# Nanobody mutations at the surface of an Alistipes response regulator

The target was a response regulator transcription factor from Alistipes, and the sequence used may represent one domain of it.

Target sequence: MTTNDCIILYVEDDEDIAELNIRWFDEQGYEMVYARTGAEAIGAFGKVAPDIVLLDIMLPDTTGFEVCKRMQEIDEDVPVIFLTSLSDSRNAIKGLQSGAYDYIRKDTDLPEIEMRLKAILARTGYNNVVRITDACYVDSRKMTIVVQDKAYKVGGRHIQLLKLLLQRKNHICERDFLTTKIWGDNLINADIYLNQSICTLRRILSADKRLKLKTFRNTGVILEIDR

Starting nanobody: EVKLVESGGGLVQPGGSLRLSCAASGFTFSDYSMAWYRQTPGKQRDLVADILLQGTINYGDSVKGRFTISRDNTKNTVYLQMNSLKPEDTAVYYCTARDMRGLTRRGREESWGQGTQVTVSS

Modelled complex:
């Protein structure tokens, strides 16, 4: 039954290989989210909040190593497994050095891949529901923030921003830290996107009076939670 | 609206041949994987053959070497040539179409035709 709640982001550019593998994992009860390129994978990651990522190294627009790096900047805790046809040991070492949890050849039997995936999920304790107050919580799987029994659909970047603020609740989070963790070092308009995301979260959280999302110009953002 | 219409079924003697056709409309045919399934009374539907977007073809073990799947994208039609038919091939045969561009399982659900009866009997 745990498989019925598990979301796998599967990144594979060969559509025929992907269809066969997706069919197999769908039959096991997983929710497969399919991306064909690195750009699609990064976009889907923000929308879906997967429990684990199965990631091809050779993609048409970028490498899986770059995709993994980008995903970990958004959510450093999400497990990433590389699936590859490459067999030399230098690529396996490079994959592990990029922060991946495992590096598995594509010709590995699907049941073995599933067993490795299950072992990683059991080991990491990855949690999709984070409570803020007794009336407010985040559900990463449903892509919602629930406040006073009302659910608000949000994007993955809203969820990541809120989780980062919660990690340092009642303490200031610097703007550069937030923009770097969510959008990376090279996104030109990250300050604008951060401001937009803060505006959205402030509006959603305002129904719980114990929560205050304050901004300090040129300094940072704080999520205050009243005792 | 995805619409799939099977034809070409009927009664045939063991060792005979039939050719099934599935006319497709309501979608961009070349974007879909196409398949044939069959169902005998009281059993689940079994994959007979599929032809995927990039041309990969798979057959069920019991039909390998006897059946051939093909598609004609200019006619929006998928075919199943069935040779050396056996009584065990008696079933309702269904054409399916699957859009692999769907982000999730729900967006990739198969569309099904109404089916055509194939009966192999002496």
């Amino acid at each position: 039954m745990t498989t019925n709640d598990c979301i796998i982001l599967y990144v594979e550019d060969d559509e025929d290989i992907a269809e066969l593998n997706i069919r197999w994992f769908d039959e096991q009860g997983y929710e497969m989210v399919y991306a064909r390129t690195g750009a699609e994978a990064i976009g889907a990651f923000g929308k879906v909040a997967p429990d684990i990522v199965l990631l091809d190294i050779m993609l048409p627009d970028t490498t899986g190593f770059e995709v993994c790096k980008r995903m970990q900047e958004i959510d450093e805790d999400v497990p990433v497994i590389f699936l590859t046809s490459l067999s030399d040991s230098r690529n396996a070492i490079k994959g592990l050095q990029s922060g991946a949890y495992d590096y598995i050849r594509k010709d590995t039997d699907l049941p073995e891949i599933e067993m490795r995936l299950k072992a990683i999920l059991a080991r990491t304790g990855y949690n999709n529901v984070v409570r803020i107050t007794d009336a407010c919580y985040v559900d990463s799987r449903k892509m919602t923030i629930v406040v006073q029994d009302k659910a608000y659909k949000v994007g993955g970047r809203h969820i990541q921003l809120l989780k980062l603020l919660l990690q340092r609740k009642n303490h200031i989070c610097e703007r550069d830290f937030l923009t770097t963790k969510i959008w990376g070092d090279n996104l030109i308009n990250a300050d604008i996107y951060l401001n937009q995301s803060i505006c959205t979260l402030r509006r959603i959280l305002s129904a719980d009076k114990r929560l205050k999302l304050k901004t300090f110009r040129n300094t940072g953002v704080i999520l205050e939670i009243d005792r | 609206e995805v619409k799939l219409v099977e034809s070409g079924g009927g009664l045939v003697q063991p060792g005979g041949s039939l050719r099934l056709s599935c006319a497709a409309s309501g979608f961009t045919f070349s974007d879909y994987s196409m398949a044939w399934y069959r169902q005998t009374p009281g059993k689940q539907r079994d994959l007979v053959a599929d032809i995927l977007l990039q041309g990969t073809i798979n057959y069920g073990d019991s039909v390998k070497g006897r059946f051939t799947i093909s598609r004609d994208n200019t006619k929006n039609t998928v075919y199943l040539q069935m040779n050396s038919l056996k009584p065990e091939d008696t079933a309702v045969y269904y054409c399916t179409a699957r859009d692999m561009r769907g982000l999730t399982r729900r967006g990739r659900e198969e569309s099904w035709g109404q089916g055509t009866q194939v009966t192999v009997s002496s």

The site was largely acidic. It comprised a helical face bearing target E15, D16, E19, L20, I22, R23 and D26, a strand from E31 to Y34, and adjoining loops. All structures and outcomes were computed rather than measured, with each effect reflecting how a structure prediction model rated the interface.

In the starting model, binder CDR2 gathered around target D16, while CDR3 extended across the helix to the strand. Residues are numbered sequentially along each chain, not by an antibody scheme. Each candidate was made from the running best and compared with it.

## CDR3 along the target strand

The first candidate carried T104M, at a binder threonine that only grazed target E31, M32 and V33. Predicted affinity fell. The model could not place this nanobody reliably, so no contacts were available to explain the loss.

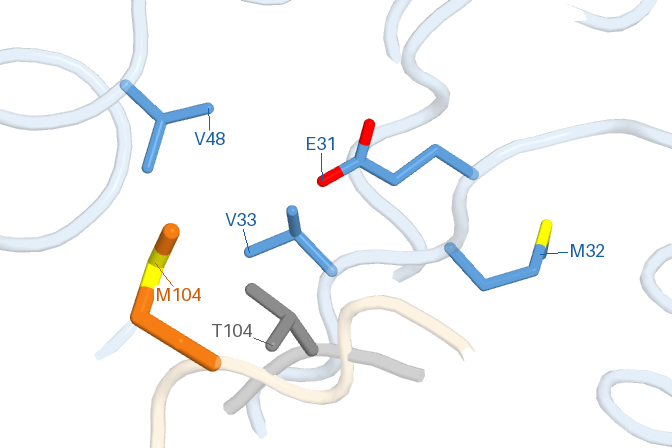
T104M beside target E31, M32 and V33, with the old side chain in gray, the new one in orange and target residues in blue. Dashes in these pictures mark polar contacts in a single prediction; some don't hold up in repeat predictions, and the text doesn't count them.

R108W replaced an arginine that formed a salt bridge with target D26 and a hydrogen bond to the backbone of target M32. The calculation disfavored it, and the binding mode became uncertain. Tryptophan probably could not replace the charge and flexible reach of arginine.

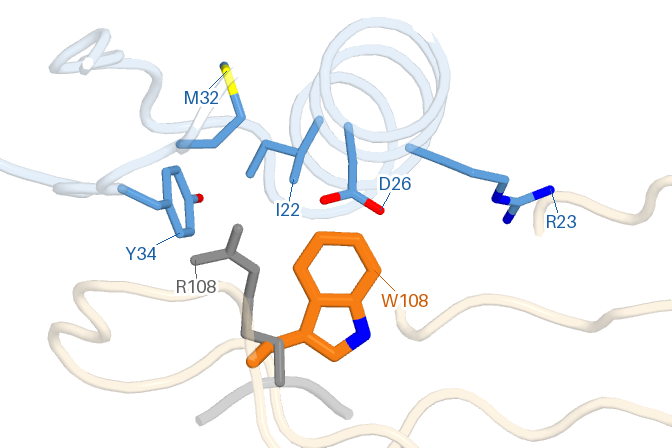
R108W near target I22, R23, D26, M32 and Y34.

R105H altered an arginine that lay against target D26, hydrogen-bonded to the Y30 backbone and engaged E31 through both a salt bridge and its own backbone. The predicted loss was large. No dependable pose emerged, plausibly because histidine is shorter and mostly uncharged.

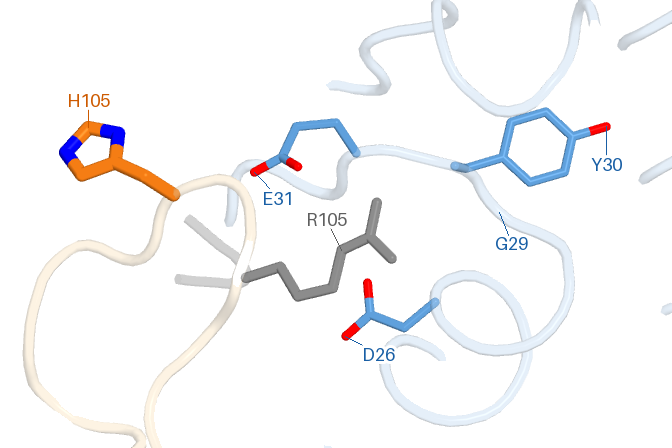
R105H laid onto the earlier design's pose, with target D26, G29, Y30 and E31.

## CDR2 around target D16

Q54V+G55N changed two binder residues whose backbones hydrogen-bonded to target D16, against which Q54 also rested. Predicted affinity fell sharply, and the complex was not confidently modelled. A branched valine or the loss of glycine flexibility may have distorted the turn, but their effects were not separated.

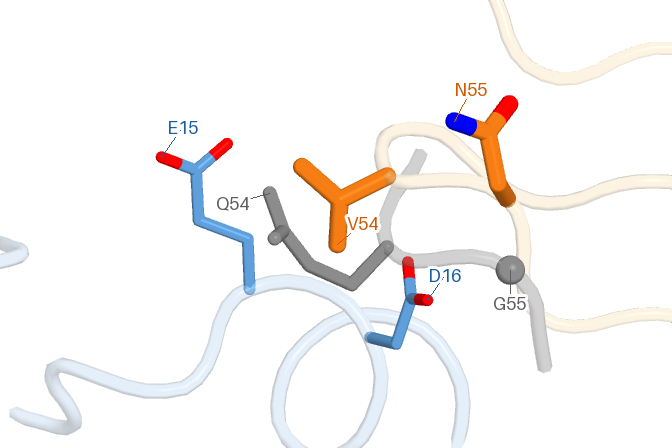
Q54V+G55N beside target E15 and D16.

T56F replaced a threonine that sat against target D16 and hydrogen-bonded to it through both backbone and side chain. It was strongly disfavored by the calculation. No reliable placement was found; losing the hydroxyl and crowding the aspartate with a ring were both possible causes.

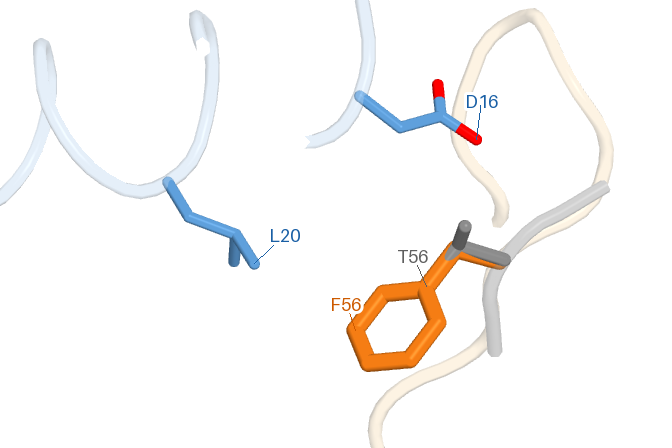
T56F with target D16 and L20.

Q54R changed only the glutamine that lay against target D16 and gave it a backbone hydrogen bond. Predicted affinity rose, and this candidate replaced the starting design as the running best. R54 kept those contacts and added a salt bridge to target E15, while binder R98 gained one to target E19. A positive charge probably suited this acidic cluster.

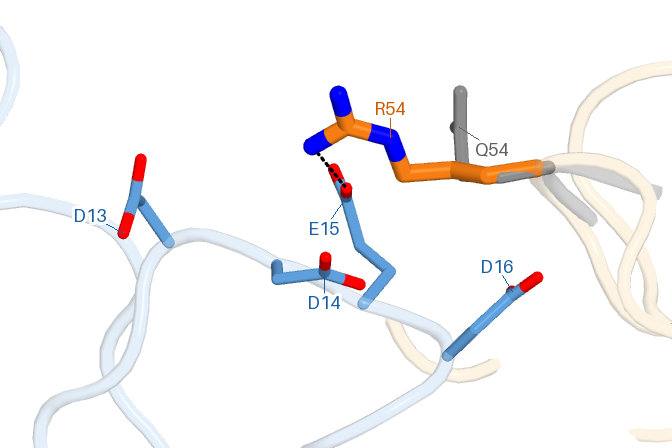
Q54R among target D13, D14, E15 and D16.

## The helical face and neighboring strand

In M100P+L103M, the original methionine contacted target E19 and Y34, while the leucine rested on target V33 and shared a backbone hydrogen bond with Y34. The pair gave a predicted gain and was carried forward. P100 retained the E19 contact, and M103 kept both leucine contacts while also reaching target A44. Proline may have stiffened the loop and methionine may have improved packing, but neither was tested alone.

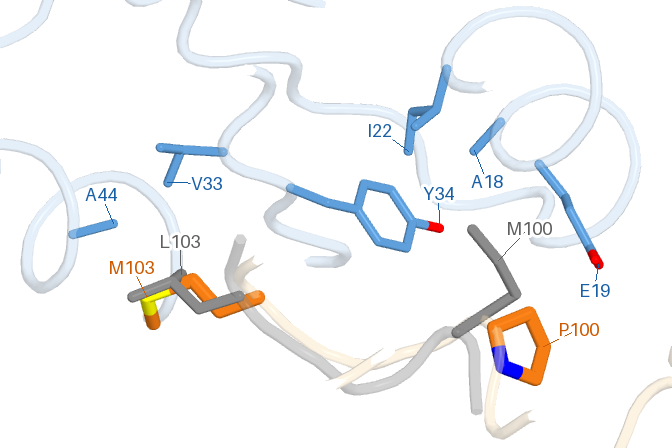
M100P+L103M with target E19, I22, V33, Y34 and A44.

P100I exchanged the new proline, which lay against target E19. The candidate underperformed in silico. Isoleucine also touched E19, and binder R54 and R101 gained contacts with target E15, so the contacts did not explain the loss. Proline's backbone constraint may have mattered more.

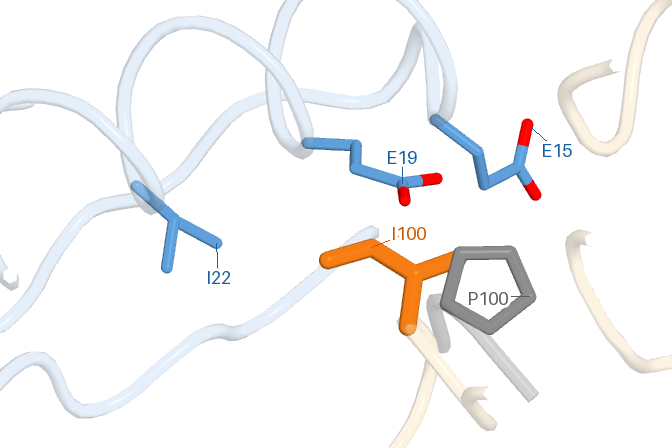
P100I near target E15, E19 and I22.

D50Q+G102F replaced an aspartate salt-bridged to target R23 and a glycine at the fringe of target Y34. Predicted affinity fell. Q50 lost the bridge and merely brushed target L20, and F102 made little contact with Y34. New contacts elsewhere, including binder E110 with target R23 and binder R108 with target D26, apparently did not compensate. Either mutation could have been responsible.

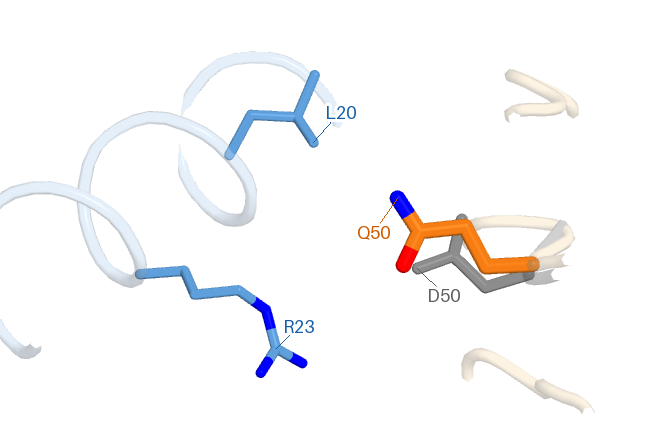
D50Q with target L20 and R23.

D50Q+R54Q again changed the partner of target R23, and also reverted the arginine that bridged to target E15 and contacted D13, D14 and D16. A large predicted loss followed. Q54 still hydrogen-bonded to E15, but both salt bridges were gone, and binder R98 shifted from target E19 to D26. Binder L53 and M103 also lost their packing against target E15 and A44, respectively. Poorer charge pairing was a likely cause, consistent with the earlier Q54R result.

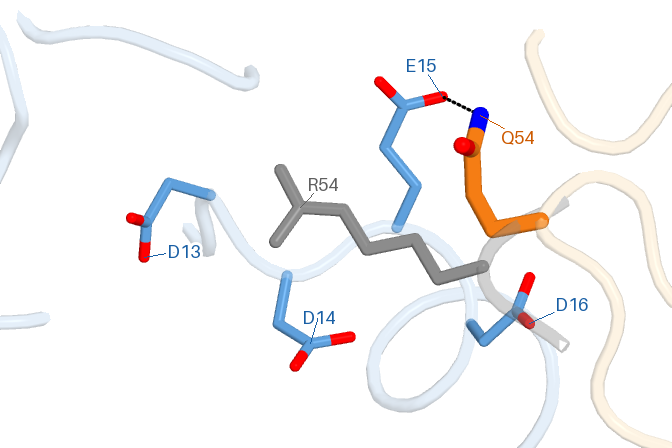
R54Q beside target D13, D14, E15 and D16.

## The CDR3 loop

G107E altered a glycine with no persistent target contact. It was favored by the calculation and joined the running best. E107 made no steady contact either, leaving the gain unexplained by the interface, although an effect on loop conformation was possible.

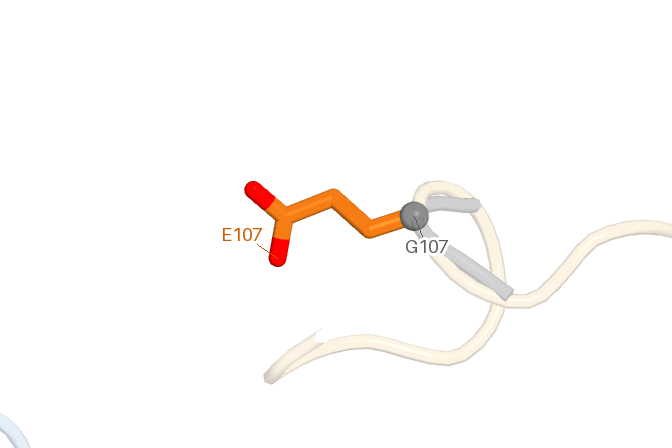
G107E, with no target residue close enough to be drawn.

R105I replaced an arginine that by then formed a salt bridge with target D26 and still bonded to the Y30 backbone. Predicted affinity fell. Isoleucine only skimmed target D26 and M32. As with histidine, the result suggested that this position needed a long, positively charged hydrogen-bond donor.

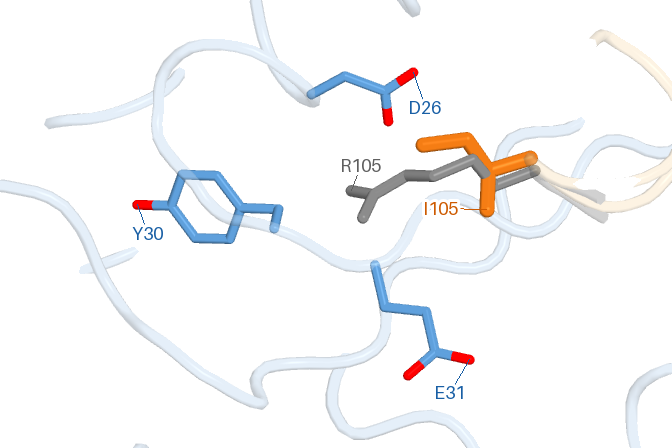
R105I near target D26, Y30 and E31.

P100Y put an aromatic residue in place of the proline on target E19. The candidate underperformed by a wide margin in silico. Tyrosine lay against target E15 instead, and the salt bridge from binder R98 to E19 disappeared. Together with P100I, this suggested a preference for a compact, constrained residue.

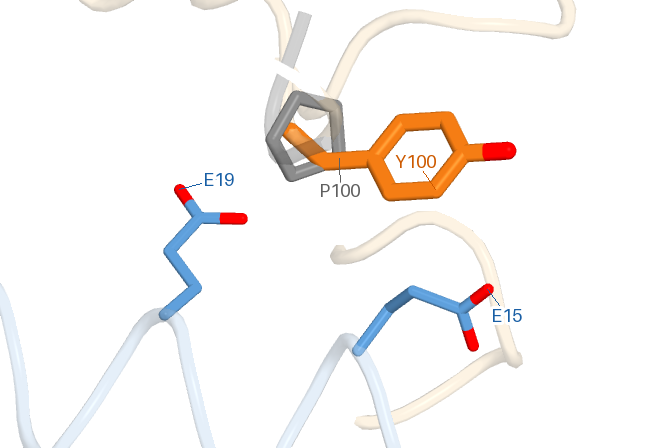
P100Y with target E15 and E19.

## Around target E15 and R36

R54Y replaced the arginine that paired with target E15, lay against D14 and D16, and bonded to D16 through its backbone. The result was a predicted loss. Tyrosine hydrogen-bonded to E15, and binder R101 gained a salt bridge there, but binder L53 lost its E15 packing and G55 its bond to D16. Like glutamine, tyrosine seemed an incomplete substitute for the charge.

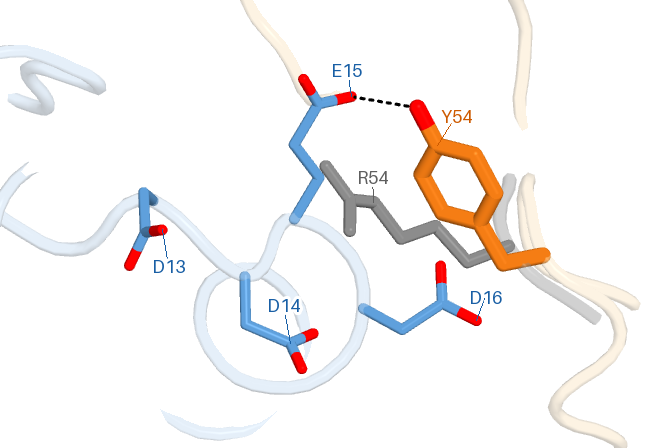
R54Y among target D13, D14, E15 and D16.

L53I changed a leucine that rested on target E15 and made a backbone hydrogen bond to D16. Predicted affinity was essentially unchanged, and leucine was retained. Isoleucine made the same contacts, suggesting that either branching pattern fitted.

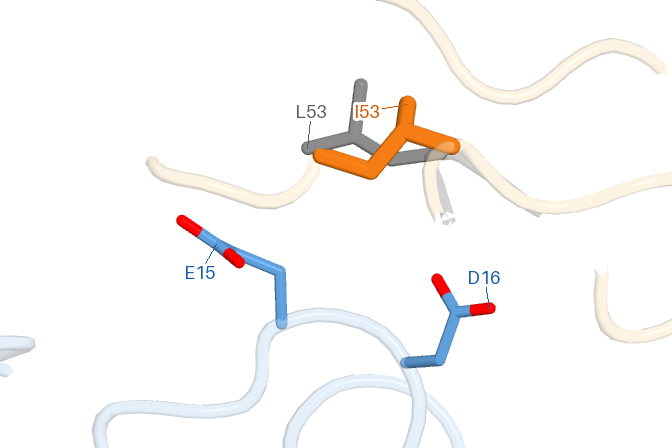
L53I beside target E15 and D16.

R101K exchanged an arginine that lay against the like-charged target R36. The calculation rated the two designs about equally, so arginine stayed. Lysine still touched R36 without the close approach of charges, and any relief of repulsion appeared to matter little.

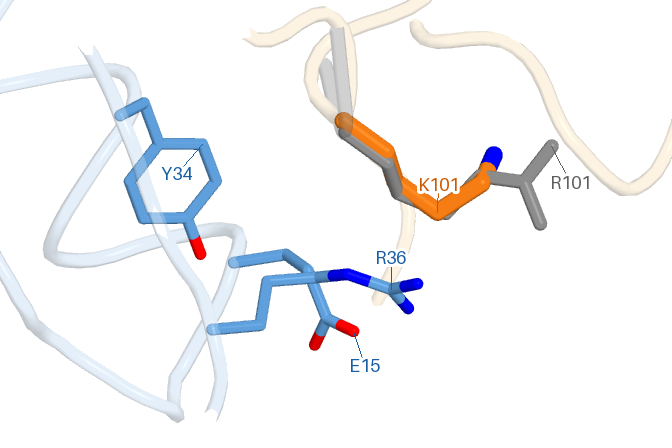
R101K with target E15, Y34 and R36.

L53D+R54Y replaced both the leucine resting on target E15 and the arginine salt-bridged to it, each also a backbone partner of D16. Predicted affinity fell steeply, and no trustworthy pose remained. Because R54Y alone had cost less, the aspartate probably added to the loss by bringing negative charge into an acidic patch.

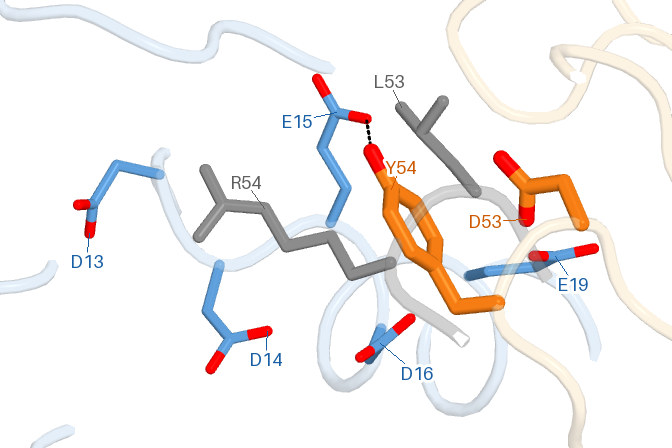
L53D+R54Y near target D13, D14, E15, D16 and E19.

## The whole interface

The best design carried Q54R+M100P+L103M+G107E. It far outperformed the starting nanobody in silico, and its interface was predicted with confidence.

Final nanobody: EVKLVESGGGLVQPGGSLRLSCAASGFTFSDYSMAWYRQTPGKQRDLVADILLRGTINYGDSVKGRFTISRDNTKNTVYLQMNSLKPEDTAVYYCTARDPRGMTRREREESWGQGTQVTVSS

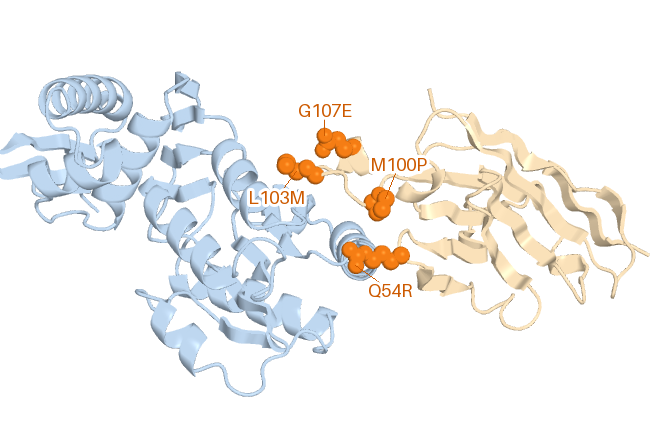
The final complex, with the target in pale blue, the binder in pale orange and side chains that differ from the start as orange spheres.

The predictions favored a binder that surrounded target D16 with backbone hydrogen bonds from positions 53 to 56, keeping G55 and the small hydroxyl side chain of T56, with leucine or isoleucine at 53. Arginine was preferred at binder 54 for target E15, at 105 for target D26 and the Y30 backbone, and at 108 for the target M32 backbone. Binder D50 paired with target R23 and appeared worth keeping, although it was never changed alone. Binder S33 and R98 engaged target E19 but were not varied.

In CDR3, the calculation preferred proline at 100, accompanied by methionine at 103 against target V33 and A44, and glutamate over glycine at the noncontacting position 107. It disfavored aromatic replacements at binder 54, 56, 100 and 108, methionine at 104, removal of the arginines at 54, 105 or 108, and, probably, negative charge at 53 beside target E15 and D16.